Fitting a minibinder to a DUF501 domain

How does a small protein cover a nonpolar patch that has charges of both signs around it? The site on this DUF501 domain-containing protein from Synergistales is largely helical, with leucines and alanines flanked by glutamates and arginines. A binder must bury the first group while leaving the second with partners or water.

The target sequence: MSCRRFDDSLVLAVARRCFWGFPQVILCDPMGPSGPFPTTFWLTCPYLDRLCGTLEGEGAVRCLEGFLVDRREAWIAYHEEAVLLRLALLGARGAFVRRFRPRLWEGLRGGVGGVRLQDRPRVKCLHLQVASWLGRGRHPGEAWLRSRLGPLDCDDPEGRPCGGVCP

The starting binder, 76 residues long: MKKKSKLYKELYKILEDFKNGKISKKELRKKVKKAIRENPDLDEENEVLKAIIALIDEIVDPEDADDVLKVLKRYI

Modelled complex:
Amino acid sequence: MSCRRFDDSLVLAVARRCFWGFPQVILCDPMGPSGPFPTTFWLTCPYLDRLCGTLEGEGAVRCLEGFLVDRREAWIAYHEEAVLLRLALLGARGAFVRRFRPRLWEGLRGGVGGVRLQDRPRVKCLHLQVASWLGRGRHPGEAWLRSRLGPLDCDDPEGRPCGGVCP
Amino acid sequence: MKKKSKLYKELYKILEDFKNGKISKKELRKKVKKAIRENPDLDEENEVLKAIIALIDEIVDPEDADDVLKVLKRYI
């Protein structure tokens, strides 16, 4: 049994547990065995994962980008903070990576989900924004996210893979 | 934010001095430790401040201050 989408060795901590006590968001190591991993927070809740996918099919990414236009300064600050948080997770490895692995270092300087800062807000996927929001406890789009997501916890985790290994 | 703004301004000045060669790495560490100590009721849950402190501890060259200075500038 393998989950090809996520390497368990990247998990530094559980950043948030759902009402039922299962990991909802995890904190990821920016230095994976296969190279840089610029995704700091990863959504592990199957309920939220499916909800994000459904909302994306309804155009949520574009809607969130539009909401963030009016909050551009907060988005820029949030983006820059995300870089700082990711680089800090390197700890003592940081000086070595910066000096001897400059391509890797530059690969870690993207914002949420590794997305580079641009003149207008860019959202790669809703999953990464929700993971960042719930892992950090704040997001410039959180009013919109809270309204569109509704309940953050499923009604019944029984028979679902949230007790399993994946992501 | 008044307390955070004061500390962020101090850290910005200290890091700017280090980047410009006005203080050594040893002086940087000493001044940062003092600034943090003088602000004891900081919210320990402030993830950005924790990251700033952690990155400052890993500074080796003046260029290492660049990412921290960029973020600090938004708070001052």
């Amino acid at each position: 049994m393998s989950c090809r989408r996520f390497d368990d060795s990247l998990v530094l901590a559980v950043a948030r547990r759902c009402f039922w006590g299962f990991p909802q968001v995890i904190l990821c190591d920016p230095m994976g065995p296969s190279g840089p991993f610029p995704t700091t927070f990863w959504l592990t809740c199957p309920y939220l994962d499916r909800l994000c996918g459904t909302l994306e099919g309804e155009g949520a990414v574009r809607c969130l980008e539009g909401f963030l236009v009016d909050r551009r300064e907060a988005w820029i600050a949030y983006h820059e903070e995300a870089v700082l948080l990711r680089l800090a997770l390197l700890g003592a490895r940081g000086a070595f990576v910066r000096r001897f692995r400059p391509r890797l270092w530059e690969g870690l300087r993207g914002g949420v989900g590794g997305v580079r800062l641009q003149d207008r807000p860019r959202v790669k996927c809703l999953h990464l924004q929700v993971a960042s929001w719930l892992g950090r406890g704040r997001h410039p789009g959180e009013a919109w996210l809270r309204s569109r997501l509704g309940p953050l916890d499923c009604d019944d985790p029984e028979g679902r893979p949230c007790g399993g290994v994946c992501p | 934010m008044k307390k955070k703004s004061k500390l962020y301004k101090e850290l910005y000045k200290i890091l700017e001095d280090f980047k410009n060669g006005k203080i050594s790495k040893k002086e940087l560490r000493k001044k940062v430790k003092k600034a943090i100590r003088e602000n004891p009721d900081l919210d320990e849950e402030n993830e950005v401040l924790k990251a700033i402190i952690a990155l400052i501890d890993e500074i080796v060259d003046p260029e290492d201050a660049d990412d921290v200075l960029k973020v600090l500038k938004r708070y001052i």

All structures and binding outcomes here come from computation, and none has been measured.

The binder faces the target mainly with its third and fourth helices. Its A51, I52, L55 and V71 meet the target's L84, while its D61, D64, D67 and R74 form salt bridges around that patch. Each trial mutates the template, meaning the best binder so far, and is compared with it.

Is V71Y predicted to strengthen or weaken binding? It is predicted to weaken it greatly. The binder's V71, on helix 4, rests against the target's E80 and L84. With tyrosine there, no reliable bound structure emerges, perhaps because the ring is too large for the space.

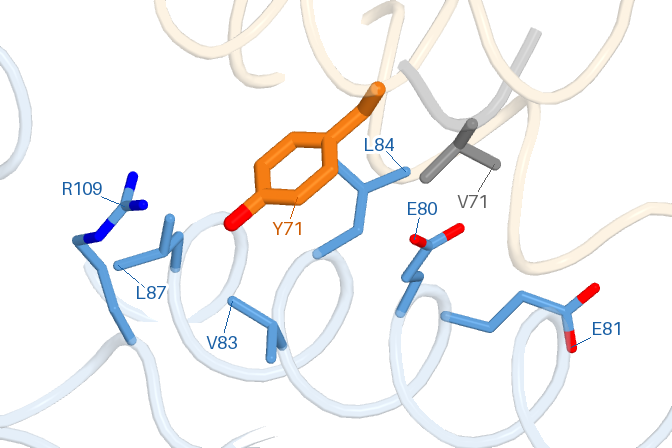
V71Y near target E80, E81 and L84, with the old side chain in gray, the new one in orange and target residues in blue. In every panel, a dashed line is a polar contact in that particular model; the discussion ignores those that don't recur across predictions.

Is predicted binding gained or reduced with E47R? Reduced, by a wide margin. E47, on helix 3, only grazes the target's L85 and R136, and the arginine variant cannot be placed with confidence. Putting a positive charge beside R136 plausibly turns attraction into repulsion.

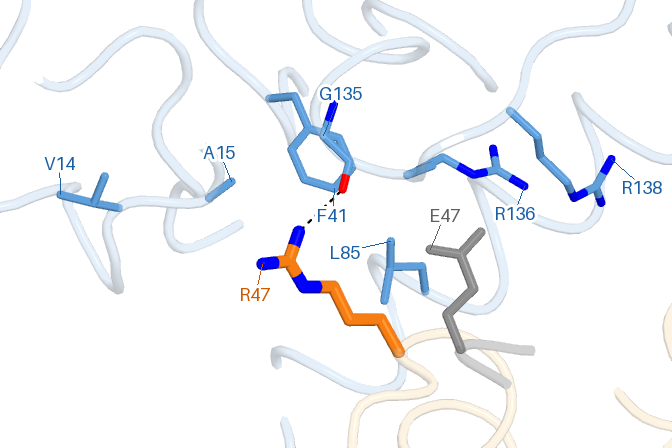
E47R with target L85, R136 and R138.

Does A54I tend to improve or spoil modelled binding? It improves it. Alanine at this helix 3 position hardly reaches the target's A88, whereas isoleucine sits against it. The larger side chain probably buries more nonpolar surface. A54I enters the template.

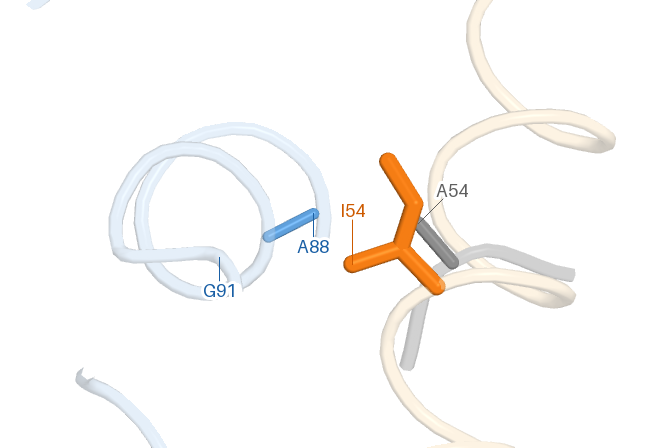
A54I with target A88 and G91.

Are E10D and I76V together predicted to strengthen or weaken binding? They are predicted to strengthen it. Neither position, one on helix 1 and one at the binder's C-terminus, contacts the target consistently before or after. Elsewhere, the binder's R74 leaves the target's I76, and its Y75 loses a hydrogen bond to the target's E81. The contacts do not explain the gain, and neither mutation can be credited alone. Both are kept.

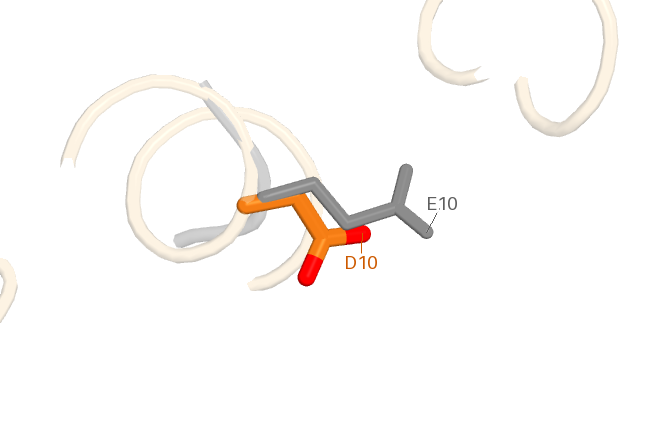
E10D, with no target residue near enough to draw.

Is binding expected to be gained or reduced with D67N? Sharply reduced. D67, on helix 4, forms a salt bridge with the target's R109, and the asparagine variant has no dependable binding position. Asparagine is nearly the same size but neutral, which points to the charge as what matters.

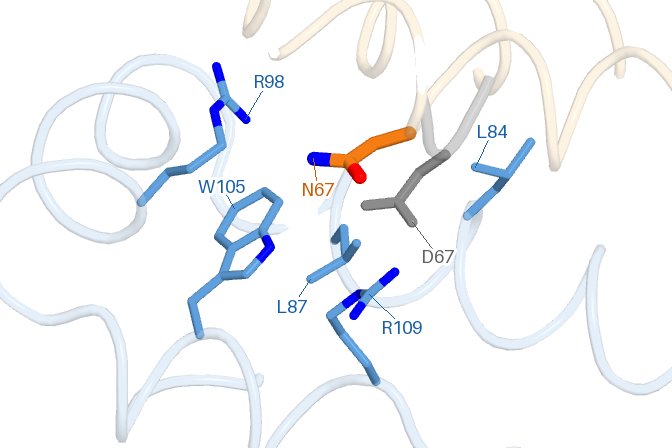
D67N laid onto the earlier design's pose, with target R98, W105 and R109.

Would I54Y with I59E improve or spoil predicted binding? The pair spoils it badly. On helix 3, I54 lies against the target's A88 and I59 brushes its R98, but the variant yields no trustworthy complex. The ring may crowd the interface, or the new charge may sit poorly where a nonpolar group was; this trial cannot separate the two.

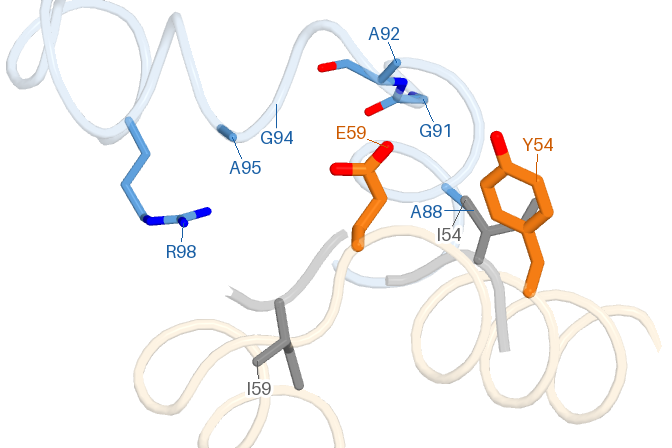
I54Y and I59E with target A88, G91, G94 and R98.

Is D67Y predicted to strengthen or weaken binding? To weaken it severely. Tyrosine replaces the aspartate that pairs with the target's R109, and the binder's placement becomes uncertain. A small amide and a large ring have now both fared poorly here, and what they share is the missing negative charge.

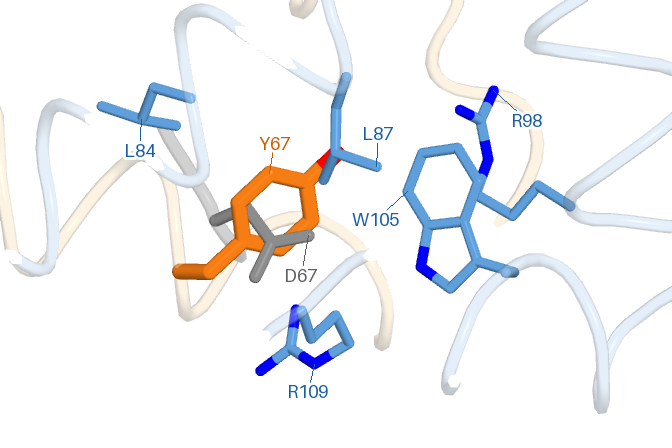
D67Y with target L87, W105 and R109.

Is modelled binding gained or reduced with R74G? Greatly reduced. R74, on helix 4, lies along the target's A77 and forms a salt bridge with its E80. Glycine can do neither and may also loosen the helix. No convincing bound arrangement is found.

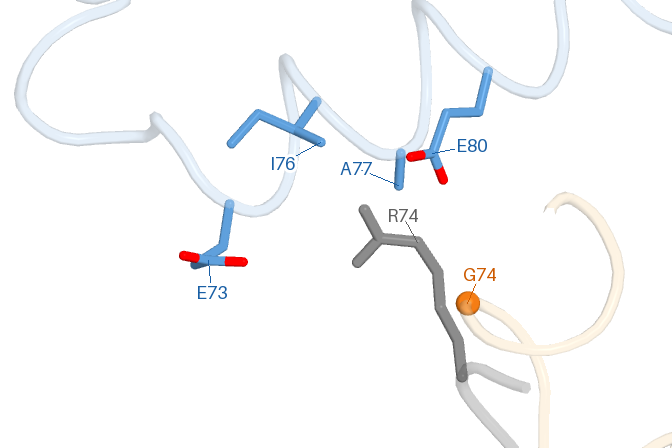
R74G laid onto the earlier design's pose, with target A77 and E80.

Does R74L tend to improve or spoil predicted binding? It spoils it, also by a wide margin, leaving no reliable complex. Leucine suits a helix and could offer nonpolar contact to the target's A77, but it cannot pair with E80. Taken with glycine, this suggests that arginine's charge and reach are what count.

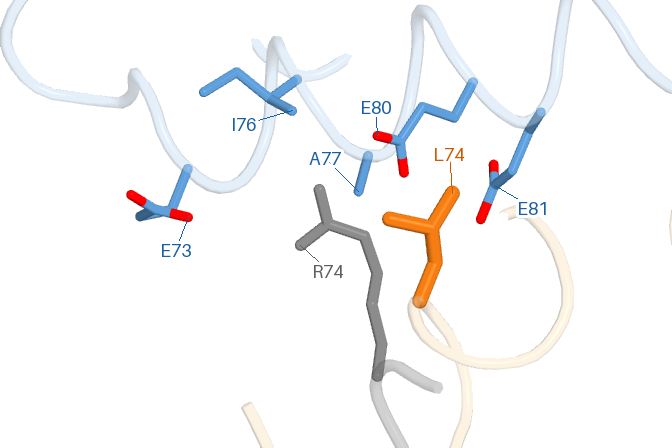
R74L laid onto the earlier design's pose, with target A77, E80 and E81.

Is V32T predicted to strengthen or weaken binding? It is predicted to strengthen it. Neither valine nor the similarly shaped, more polar threonine makes lasting target contact from this spot on helix 2. Elsewhere, the binder's E58 loses contact with the target's A92, and D61 loses a salt bridge to the target's R99. These changes offer no explanation for the gain. V32T is carried forward.

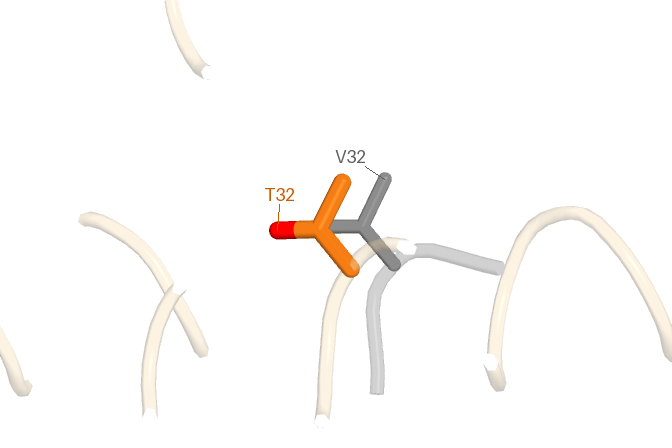
V32T, with no target residue within drawing range.

Is predicted binding gained or reduced with E47Y and V71N together? Heavily reduced. In the current template, E47 touches the target's L85 and forms a salt bridge with its R136, while V71 sits against the target's E80, E81 and L84. The variant cannot be positioned reliably. Losing the charge pair or putting a polar amide against leucine could each be responsible.

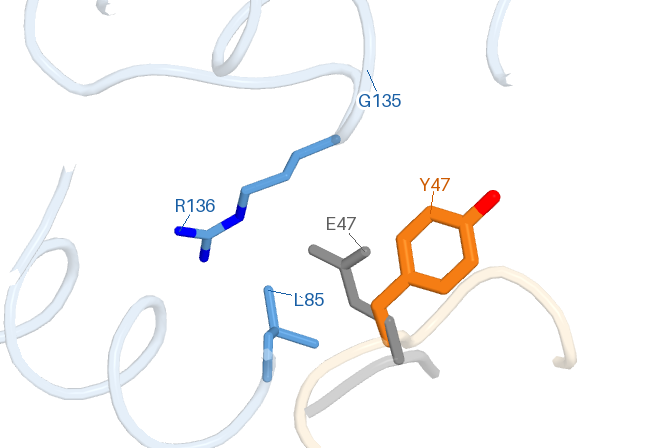
E47Y with target L85, G135 and R136.

Would D64S improve or spoil modelled binding? It improves it. D64, on helix 4, lies against the target's R98 in a salt bridge, whereas serine only skims the target's R98 and W105. Meanwhile, the binder's E58 gains a hydrogen bond to the backbone of target A92, and I59 settles against target G91 and G94. The smaller side chain may let the end of helix 3 seat more closely, outweighing the lost charge pair. D64S joins the template.

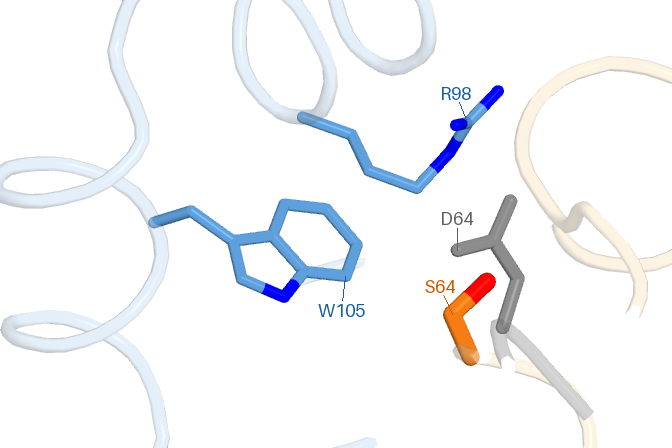
D64S with target R98 and W105.

Is E58Q predicted to strengthen or weaken binding? To weaken it greatly. E58, on helix 3, hydrogen-bonds to the backbone of the target's A92. With glutamine the binder shifts, and this residue merely grazes the target's L12. The binder's I52 also leaves target L84, and I59 leaves target G91 and G94. A charged carboxylate accepts hydrogen bonds more strongly than an amide, so it may anchor this end of the helix.

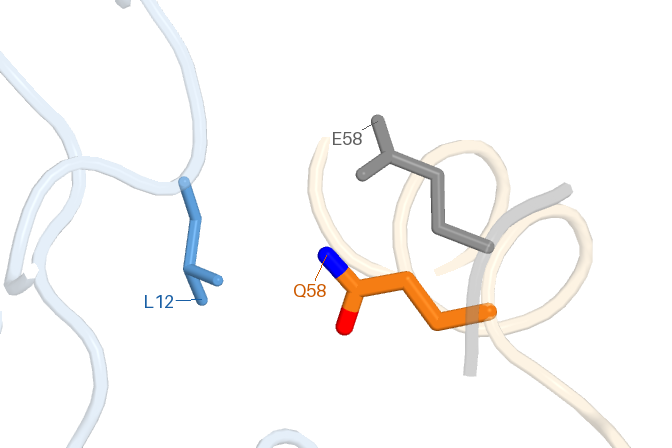
E58Q, with the old binder laid onto the new pose and target L12 drawn.

Is binding expected to be gained or reduced with K6G? Neither; it stays about the same. This helix 1 position has no persistent target contact as lysine or glycine, which fits the lack of effect. The template keeps K6.

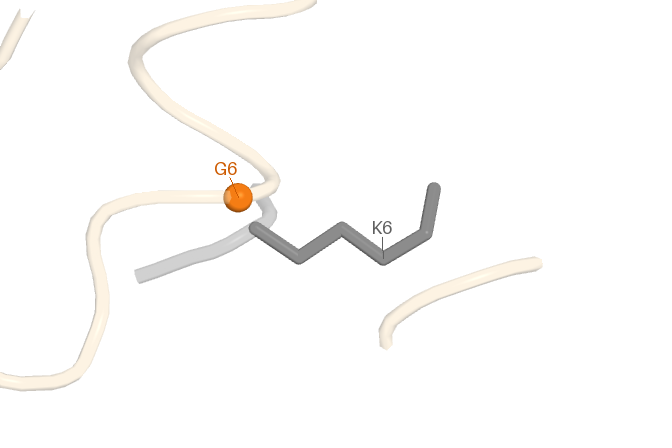
K6G, with no target residue close enough to show.

Does V48T tend to improve or spoil predicted binding? It spoils it severely. V48, on helix 3, rests against the target's E81, and the threonine variant gives no dependable complex. Since the shape hardly changes, the likely cost is a hydroxyl where a methyl was sheltered from water. Lying beside a charged residue need not mean that a position wants a polar one.

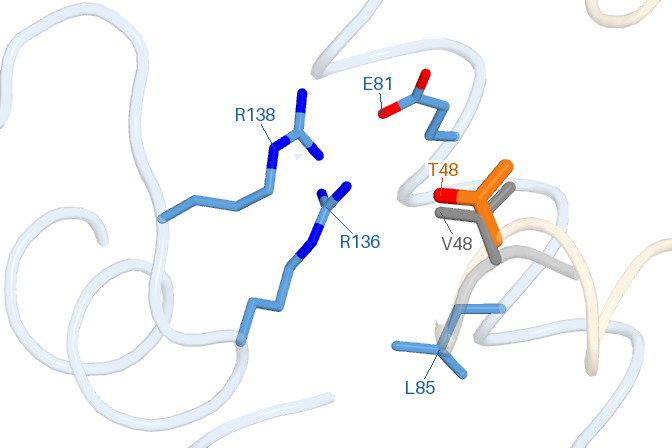
V48T with target E81, L85 and R136.

Is V68F predicted to strengthen or weaken binding? It is predicted to weaken it greatly. V68, on helix 4, makes only glancing contact with the target's L84, and with phenylalanine the binding position is uncertain. The ring may crowd the interface or the binder's own helices, so light contact is no proof of spare room.

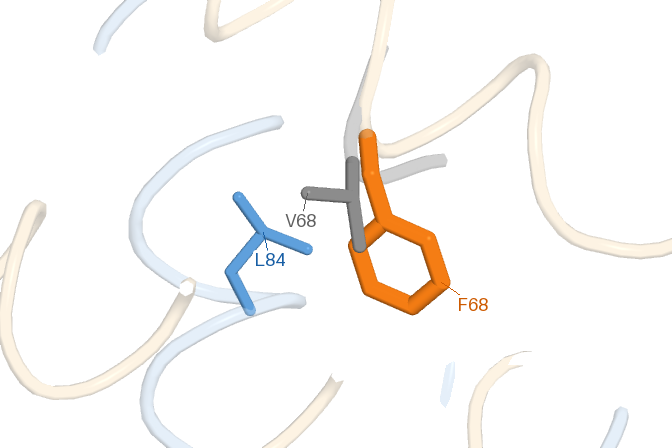
V68F with target L84.

Is modelled binding gained or reduced with V60A? Reduced, though less drastically than in the other losses. V60, in the loop between helices 3 and 4, brushes the target's R98, while alanine makes no regular contact. Neighboring I59 loses its contacts with target G91 and G94 and its backbone hydrogen bond to R98. Valine probably helps hold I59 in place, and the template retains it.

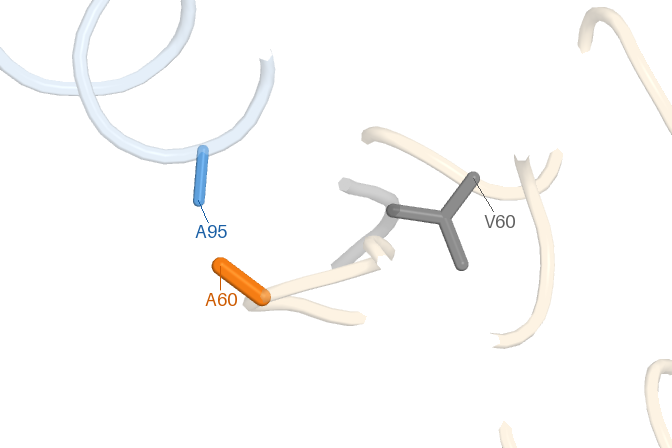
V60A, with the old binder laid onto the new pose and target A95 drawn.

The best design carries E10D, V32T, A54I, D64S and I76V. It is predicted to bind far better than the starting binder, and its interface is modelled with confidence.

Its sequence: MKKKSKLYKDLYKILEDFKNGKISKKELRKKTKKAIRENPDLDEENEVLKAIIILIDEIVDPESADDVLKVLKRYV

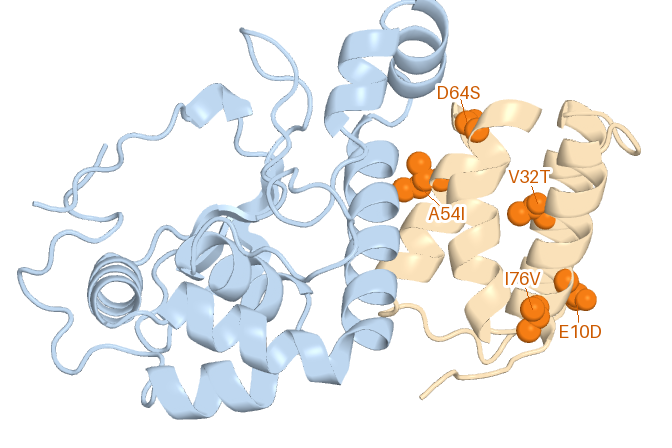
The final complex, with the target in pale blue, the binder in pale orange and side chains that differ from the start as orange spheres.

What does this target want? The predictions favor a close-fitting aliphatic center. The binder's A51, I52, L55 and V71 cover the target's L84, L85 and L87, and V48 lies against its E81. Isoleucine is preferred to alanine at binder position 54, opposite target A88. I59, apparently supported by V60, meets the target's G91, G94 and W105.

Around that center, the predictions favor specific charges: binder E47 facing target R136, D67 facing R109 and R74 facing E80, with E58 bonded to the backbone of A92. The binder's D61 also pairs with target R98, though it was never mutated. Not every salt bridge is worth keeping, since serine does better than aspartate at position 64.

The predictions argue against aromatic rings at binder positions 68 and 71, a hydroxyl at 48, trimming 60 to alanine, reversing the charge at 47, and removing it at 58, 67 or 74.